# Design review: a nanobody against phosphinothricin acetyltransferase

This site on phosphinothricin acetyltransferase mixes acidic side chains with exposed loop backbone and small hydrophobic patches. A binder has to cover the nonpolar surface while compensating the polar groups for the water they lose.

Target sequence: MKYTFERLQKQHWPEVKEIYEMGIETEIATFETKAPSWEIWSATHDLICRLVALEVETNEVLGWAAISPVSNRAVYDGVGETSIYIRGDIRGQGLGTALLKELIAVTEKEGYWMLQAGIFPENRNSIKIHEGAGFRKVGTRERIGQLNGVWRDVELFERRSDVAGV

Starting nanobody: QVQLQESGGGLVQAGGSLRLSCAASGTISKYIFHGWYRQAPGKERELVAGIDRHDYTDYADSVKGRFTISRDNAKNTVYLQMNSLKPEDTAVYYCAVVSVEFGVPPEFYIYWGQGTQVTVSS

Predicted complex (target, then binder):
Amino acid sequence: MKYTFERLQKQHWPEVKEIYEMGIETEIATFETKAPSWEIWSATHDLICRLVALEVETNEVLGWAAISPVSNRAVYDGVGETSIYIRGDIRGQGLGTALLKELIAVTEKEGYWMLQAGIFPENRNSIKIHEGAGFRKVGTRERIGQLNGVWRDVELFERRSDVAGV
Amino acid sequence: QVQLQESGGGLVQAGGSLRLSCAASGTISKYIFHGWYRQAPGKERELVAGIDRHDYTDYADSVKGRFTISRDNAKNTVYLQMNSLKPEDTAVYYCAVVSVEFGVPPEFYIYWGQGTQVTVSS
Repeated sequence: MKYTFERLQKQHWPEVKEIYEMGIETEIATFETKAPSWEIWSATHDLICRLVALEVETNEVLGWAAISPVSNRAVYDGVGETSIYIRGDIRGQGLGTALLKELIAVTEKEGYWMLQAGIFPENRNSIKIHEGAGFRKVGTRERIGQLNGVWRDVELFERRSDVAGV
Repeated sequence: QVQLQESGGGLVQAGGSLRLSCAASGTISKYIFHGWYRQAPGKERELVAGIDRHDYTDYADSVKGRFTISRDNAKNTVYLQMNSLKPEDTAVYYCAVVSVEFGVPPEFYIYWGQGTQVTVSS
């Protein structure tokens, strides 16, 4: 399988939304219960640090990754939270780690010195992807929220850049 | 609670210019994202121009080269300079800002102004 990475743009949204909805349906990827509109999603994610992986021959969206801010405080301007979603029929082929590494590279160019991820313990594929990209587990946030009436733990992962904020 | 005060709308002839202003209340010197959106009758609201906390900008294709978004952090104010206006630019223009809040779904990070009418006569 051959793929390329591009900045996520509005024309990609229908396929990005489908992949996001498939992730929501697993109930192990996010606390969200439905995908937002393009207008909401685009306003709440970094304008530059947003990527799609495209299959070279078909131009189909295979996955997406993006950064959202973690705080309004200026002292945390270089801190972002990752989202990464891979189309269900192609998982396990190394794309997730490659896409996350590309996102990291883009975020470092844009001055992000710290990336964080909150991952359900049940989402072992996401944990593997993040650890493979150099994230470390900081700890477990016990029963921090409910998804459909069920309390969920969230594992906090982070990656400190060696090149931004040095 | 963020409150937005929009100003600068009105009636203008085609080819003219307007400058919209959006003052945001609060102590945050830069919101995550400031955007100008517009909605014409019978149409969906669309992003016209946005500026993020890192000063990157995004524009709708229909306004590129004619509209410019800018920010004055000292005044917590975002401006939309609208030049070479066309009748199809007629709409209600809404200011929006994004502010992260723990425990709140992302759709509630966005705060909307009440809107200001822009009417471009031919």

Nothing here is measured in a laboratory: structures and outcomes alike are computed predictions. Numbering is sequential along each chain and follows no antibody scheme. All replacements are in the binder, and each variant is built on the incumbent, the best design so far.

## V100→L and P106→N

The predicted binding verdict on these CDR3 replacements is no real change. L100 extends valine's contact with target P69 to V70 and S71 and keeps its backbone hydrogen bond to target N72. N106, like the proline, only grazes the target. The starting design remains the incumbent.

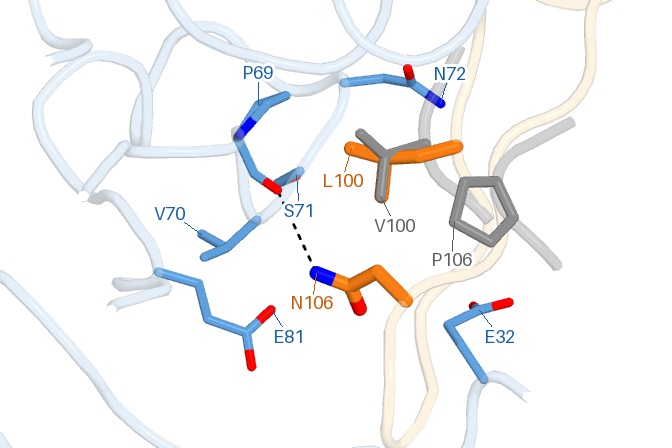
V100→L and P106→N near target P69, V70, S71 and N72, with old side chains gray, new ones orange and target residues blue. Here and below, any dashes link polar atoms that lie close in one sampled model; a bond that most other predictions lack is treated as absent in the text.

## H54→R and Y56→N

Predicted affinity after these CDR2 replacements stands above the incumbent's. R54 trades histidine's hydrogen bond to the target D77 backbone for a salt bridge with target D46 and a hydrogen bond to Y112. The smaller N56 preserves tyrosine's contact with target I48 and hydrogen bond to E110. A cation plausibly suits this acidic neighborhood, though neither replacement is isolated. Both carry forward.

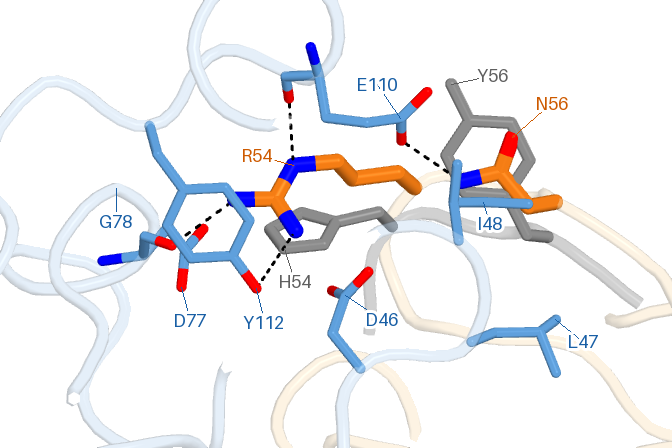
H54→R and Y56→N among target D46, I48, D77, E110 and Y112.

## F33→Y and V100→Q

Versus the incumbent, this variant is predicted to be the weaker binder. Y33 in CDR1 sits closer against target A43 and L47, and Q100 adds contact with target V70 and S71. Elsewhere, binder R45 loses its salt bridge to target E39, and binder N56 its hydrogen bond to target E110. The new polar groups may be shedding water without finding partners.

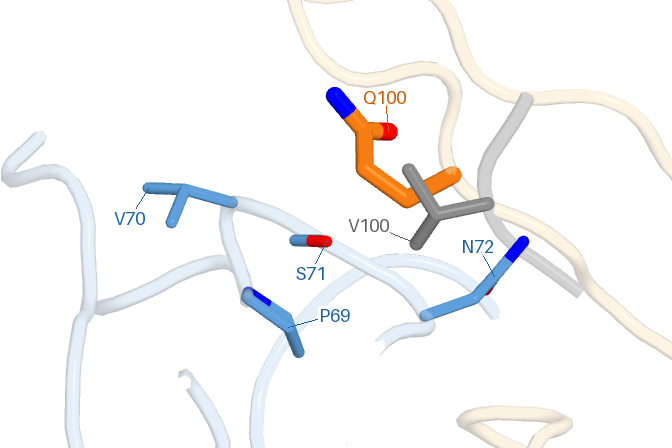
V100→Q beside target P69, V70, S71 and N72.

## D52→N and F102→W

Against the target, this pair makes for an essentially unchanged binder in the prediction. N52 removes a CDR2 negative charge near target D46 and meets L47, while W102 in CDR3 brushes target R141 and I144 where phenylalanine had no stable contact. Relieving the apparent repulsion brings no evident benefit in this pairing, and neither replacement is kept.

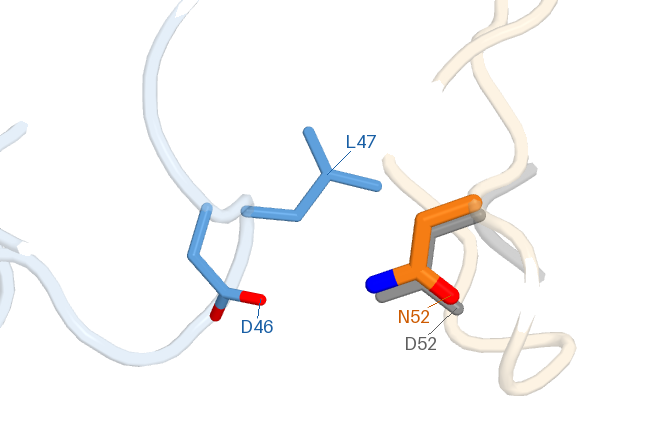
D52→N beside target D46 and L47.

## D52→T and V98→P

Compared with the incumbent, this variant's modelled binding is judged far worse. T52 also removes the charge and meets target L47, while P98 in CDR3 shifts contact from target A43 to T44. Salt bridges to target E39 and R7 disappear. Proline may distort the base of CDR3, although threonine could share the blame.

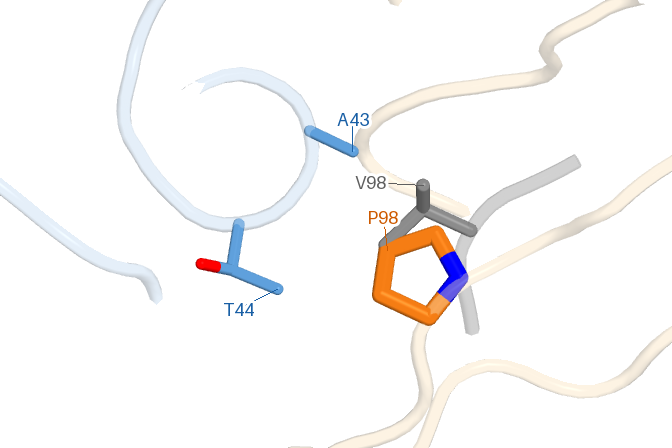
V98→P beside target A43 and T44.

## R54→P and V98→I

The computed verdict here is greatly worsened binding. P54 gives up arginine's interactions with target D46 and Y112, whereas I98 rests against target A43 as valine does. Proline is the likelier cause, since it donates no hydrogen bonds and constrains the CDR2 backbone.

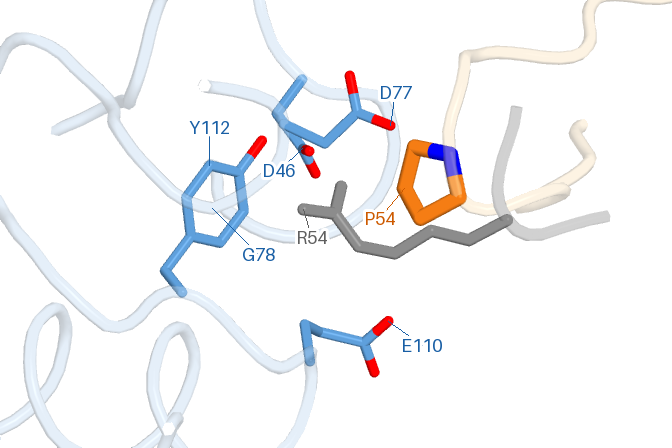
R54→P near target D46, D77, E110 and Y112.

## N56→L and S99→Q

Expected affinity after these replacements falls below the incumbent's. L56 still meets target I48 but cannot hydrogen-bond to E110 through its side chain. The longer Q99 in CDR3 loses serine's hydrogen bond to target N72, and binder R54 loses its bond to target Y112. These polar losses plausibly account for the decline.

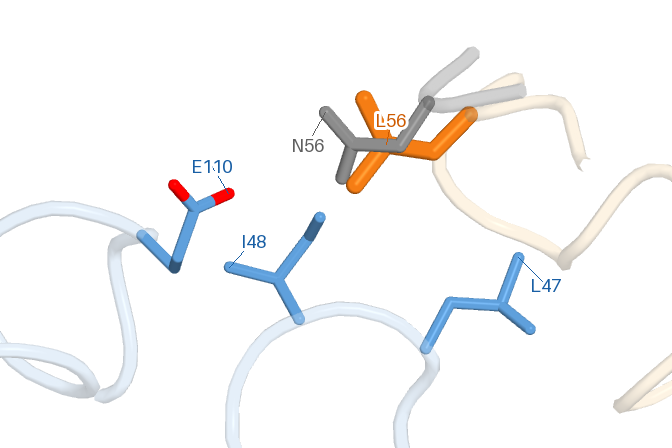
N56→L beside target L47, I48 and E110.

## F33→G and R54→K

Next to the incumbent, this variant is modelled as much the weaker binder. G33 loses the ring's light contact with target A43 and L47, and K54 reproduces neither of arginine's bonds to target D46 and Y112. Glycine may also loosen CDR1, a cost that contacts alone would understate.

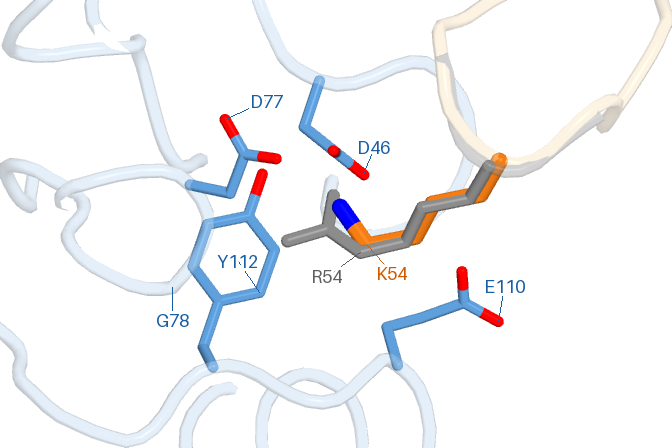
R54→K near target D46, D77, E110 and Y112.

## Y31→F and N56→H

These replacements make for an equally good binder, as computed. Neither ring at CDR1 position 31 engages the target consistently. H56 retains asparagine's contact with target I48 and hydrogen bond to E110, suggesting that several polar side chains can serve here. The incumbent stays.

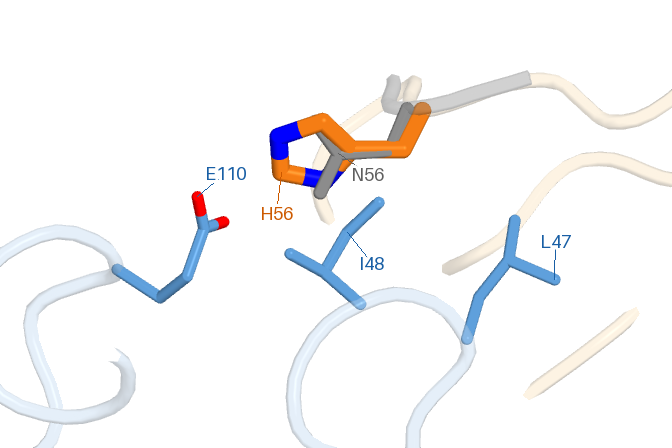
N56→H beside target L47, I48 and E110.

## R54→N and S99→G

Set against the incumbent, this variant's predicted binding is judged worse. The short, neutral N54 loses the bonds to target D46 and Y112, and G99 loses the hydrogen bond to target N72. The nanobody also shifts on the target, giving up salt bridges to target E39 and R7, so the cost may be spread across the interface.

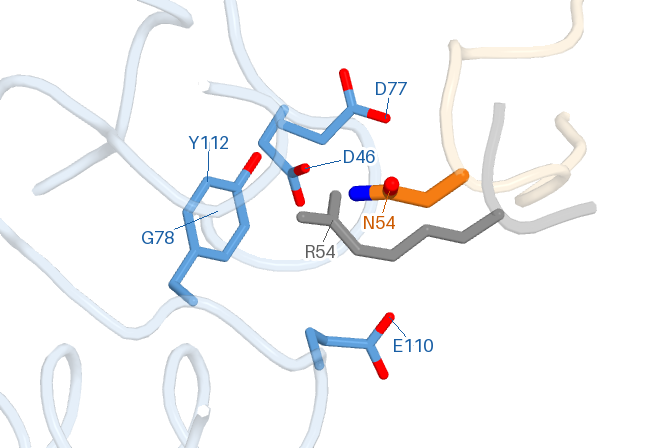
R54→N near target D46, E110 and Y112.

## I32→W and D58→W

The modelled verdict on these tryptophans is worsened binding. W32 in CDR1 spreads from target P69 onto H45, D46 and S68. W58 in CDR2 stays against target L47 but forfeits the salt bridge to target R7. That loss, or crowding around the acidic target D46, may outweigh the added surface.

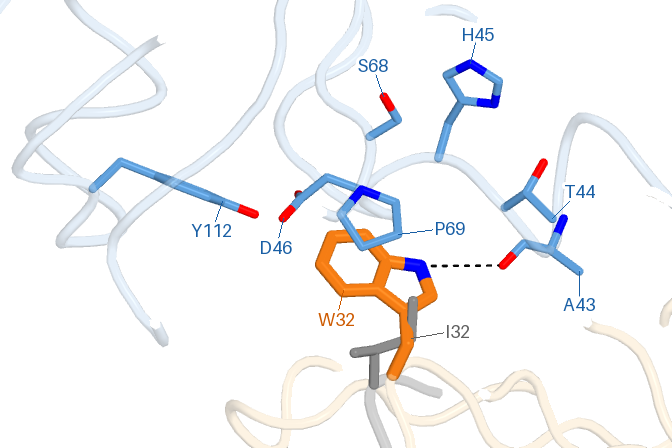
I32→W among target H45, D46, S68 and P69.

## R54→M and V100→L

Computed affinity after this pair stands about level with the incumbent's. M54 exchanges arginine's bonds for close contact with target D77 and G111, while L100 lies along target P69 through N72. Either a long neutral chain suffices at position 54 or leucine offsets the loss. Neither is kept.

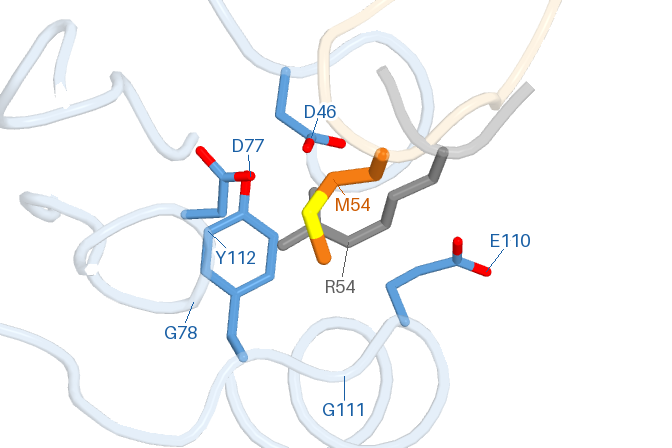
R54→M near target D46, D77, G111 and Y112.

## K30→R and V100→A

Versus the incumbent, this variant is expected to be the stronger binder. Where lysine only skims target N72, R30 in CDR1 hydrogen-bonds to its backbone, lies against target A74 and forms a salt bridge with D77. A100 meets target S71 and adds a backbone-to-backbone hydrogen bond with N72. The smaller side chain may let the two main chains approach, while arginine secures the same target loop. Both replacements enter the incumbent.

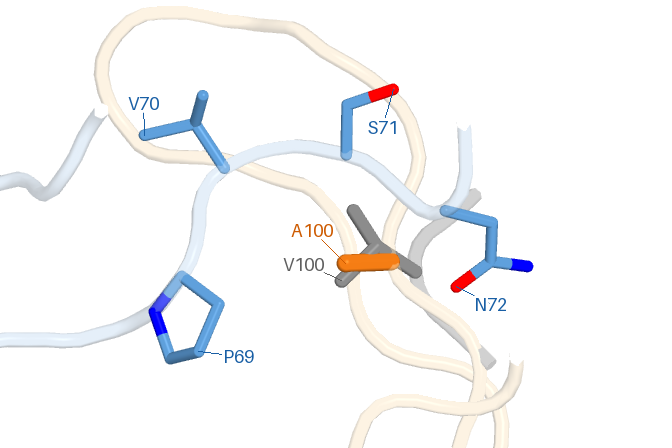
V100→A beside target P69, V70, S71 and N72.

## F102→W and V104→T

These CDR3 replacements make for a binder of much the same predicted strength. In the new incumbent, F102 engages target V70, S71 and Y76. W102 keeps the backbone pairing with target V70 while trading S71 for V79. T104 swaps nonpolar contact with target L156 for a hydrogen bond to R141. The exchanges appear to balance, and neither is adopted.

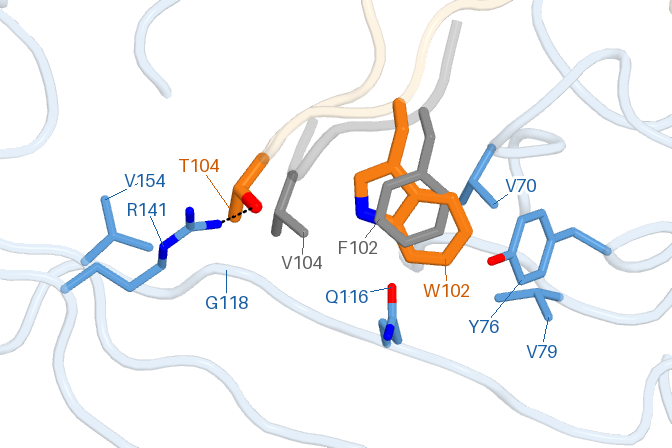
F102→W and V104→T near target V70, Y76, V79 and R141.

## I51→T and S99→N

Weighed against the incumbent, this variant's computed binding is judged worse. T51 in CDR2 loses a marginal contact with target L47, while N99 gains a hydrogen bond to target N72. Farther along CDR3, contacts with target Q116, L156 and V70 are lost, suggesting that the local gain comes with a poorer fit of the loop.

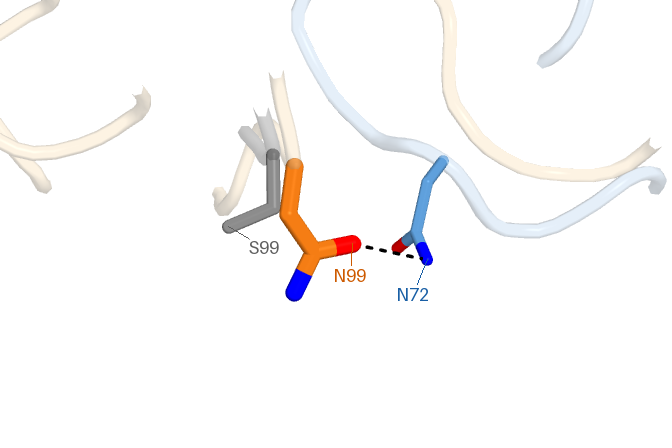
S99→N beside target N72.

## R30→L and I32→M

The predicted verdict on this CDR1 pair is sharply worsened binding. L30 keeps contact with target A74 but loses the bonds to N72 and D77, and M32 reaches beyond target P69 to N72. Binder A100 also loses a backbone hydrogen bond to target N72. Either replacement could be unsettling the hold on this loop.

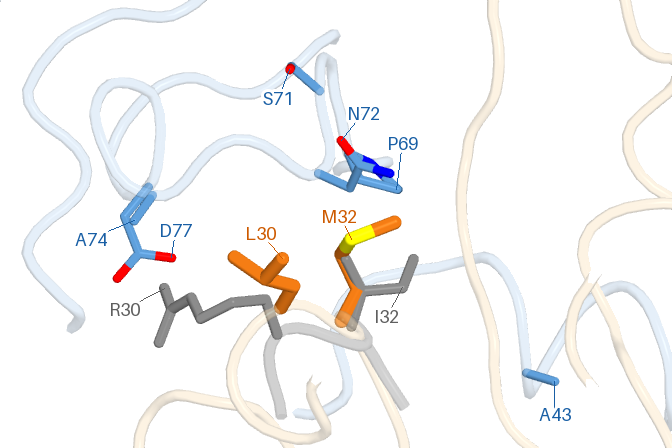
R30→L and I32→M near target P69, N72, A74 and D77.

## R30→K and R54→K

Modelled affinity with both lysines stands roughly level with the incumbent's. K30 retains only a glancing contact with target N72. K54 keeps a hydrogen bond to the target E110 backbone but loses the D46 salt bridge. The contacts do not explain this tolerance, which cautions against crediting the earlier gains to the arginines alone. The incumbent is retained.

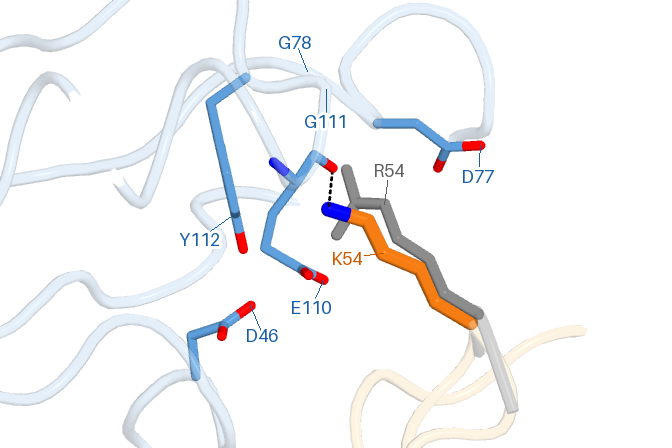
R54→K near target D46, D77, E110 and Y112.

## The design with K30→R, H54→R, Y56→N and V100→A

The best design carries these four replacements. It is predicted to bind far better than the start, and its interface is modelled with confidence.

Final sequence: QVQLQESGGGLVQAGGSLRLSCAASGTISRYIFHGWYRQAPGKERELVAGIDRRDNTDYADSVKGRFTISRDNAKNTVYLQMNSLKPEDTAVYYCAVVSAEFGVPPEFYIYWGQGTQVTVSS

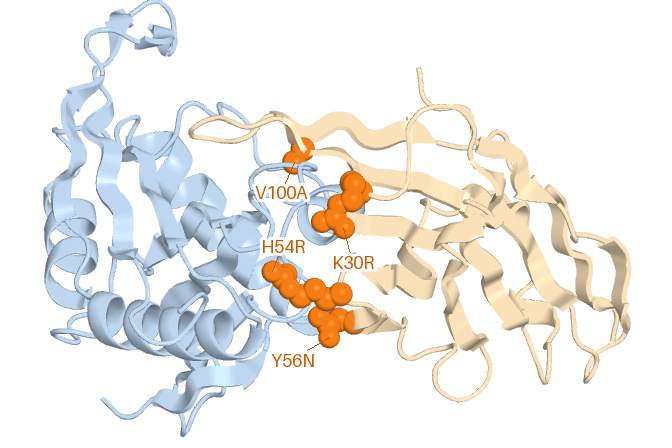
The whole final complex, with the target pale blue, the binder pale orange and side chains that differ from the start as orange spheres.

## What this target wants from a binder

The predictions favor a CDR3 that pairs its backbone with target V70 and N72. Alanine at binder position 100 and an aromatic residue at 102 suit that arrangement. Variants with leucine or glutamine at 100 add contact without predicted benefit.

Facing the target's acidic D46 and D77, they favor long side chains at binder positions 30 and 54. Arginine makes the richest contacts, but lysines are tolerated in the A100 background, as is M54 alongside L100. Binder position 56 appears to want a hydrogen-bond donor for target E110, such as asparagine or histidine. Binder D58 is worth keeping opposite target R7, as are the binder's hydrophobic I32, F33 and V98 against target P69, L47 and A43.

The predictions disfavor variants with proline at binder position 54 or 98, asparagine at 54, glycine or tyrosine at 33, or leucine at 30 or 56, and every variant that replaces binder I32, V98 or S99. Each of these comes paired with another replacement, so the individual warnings remain inferences.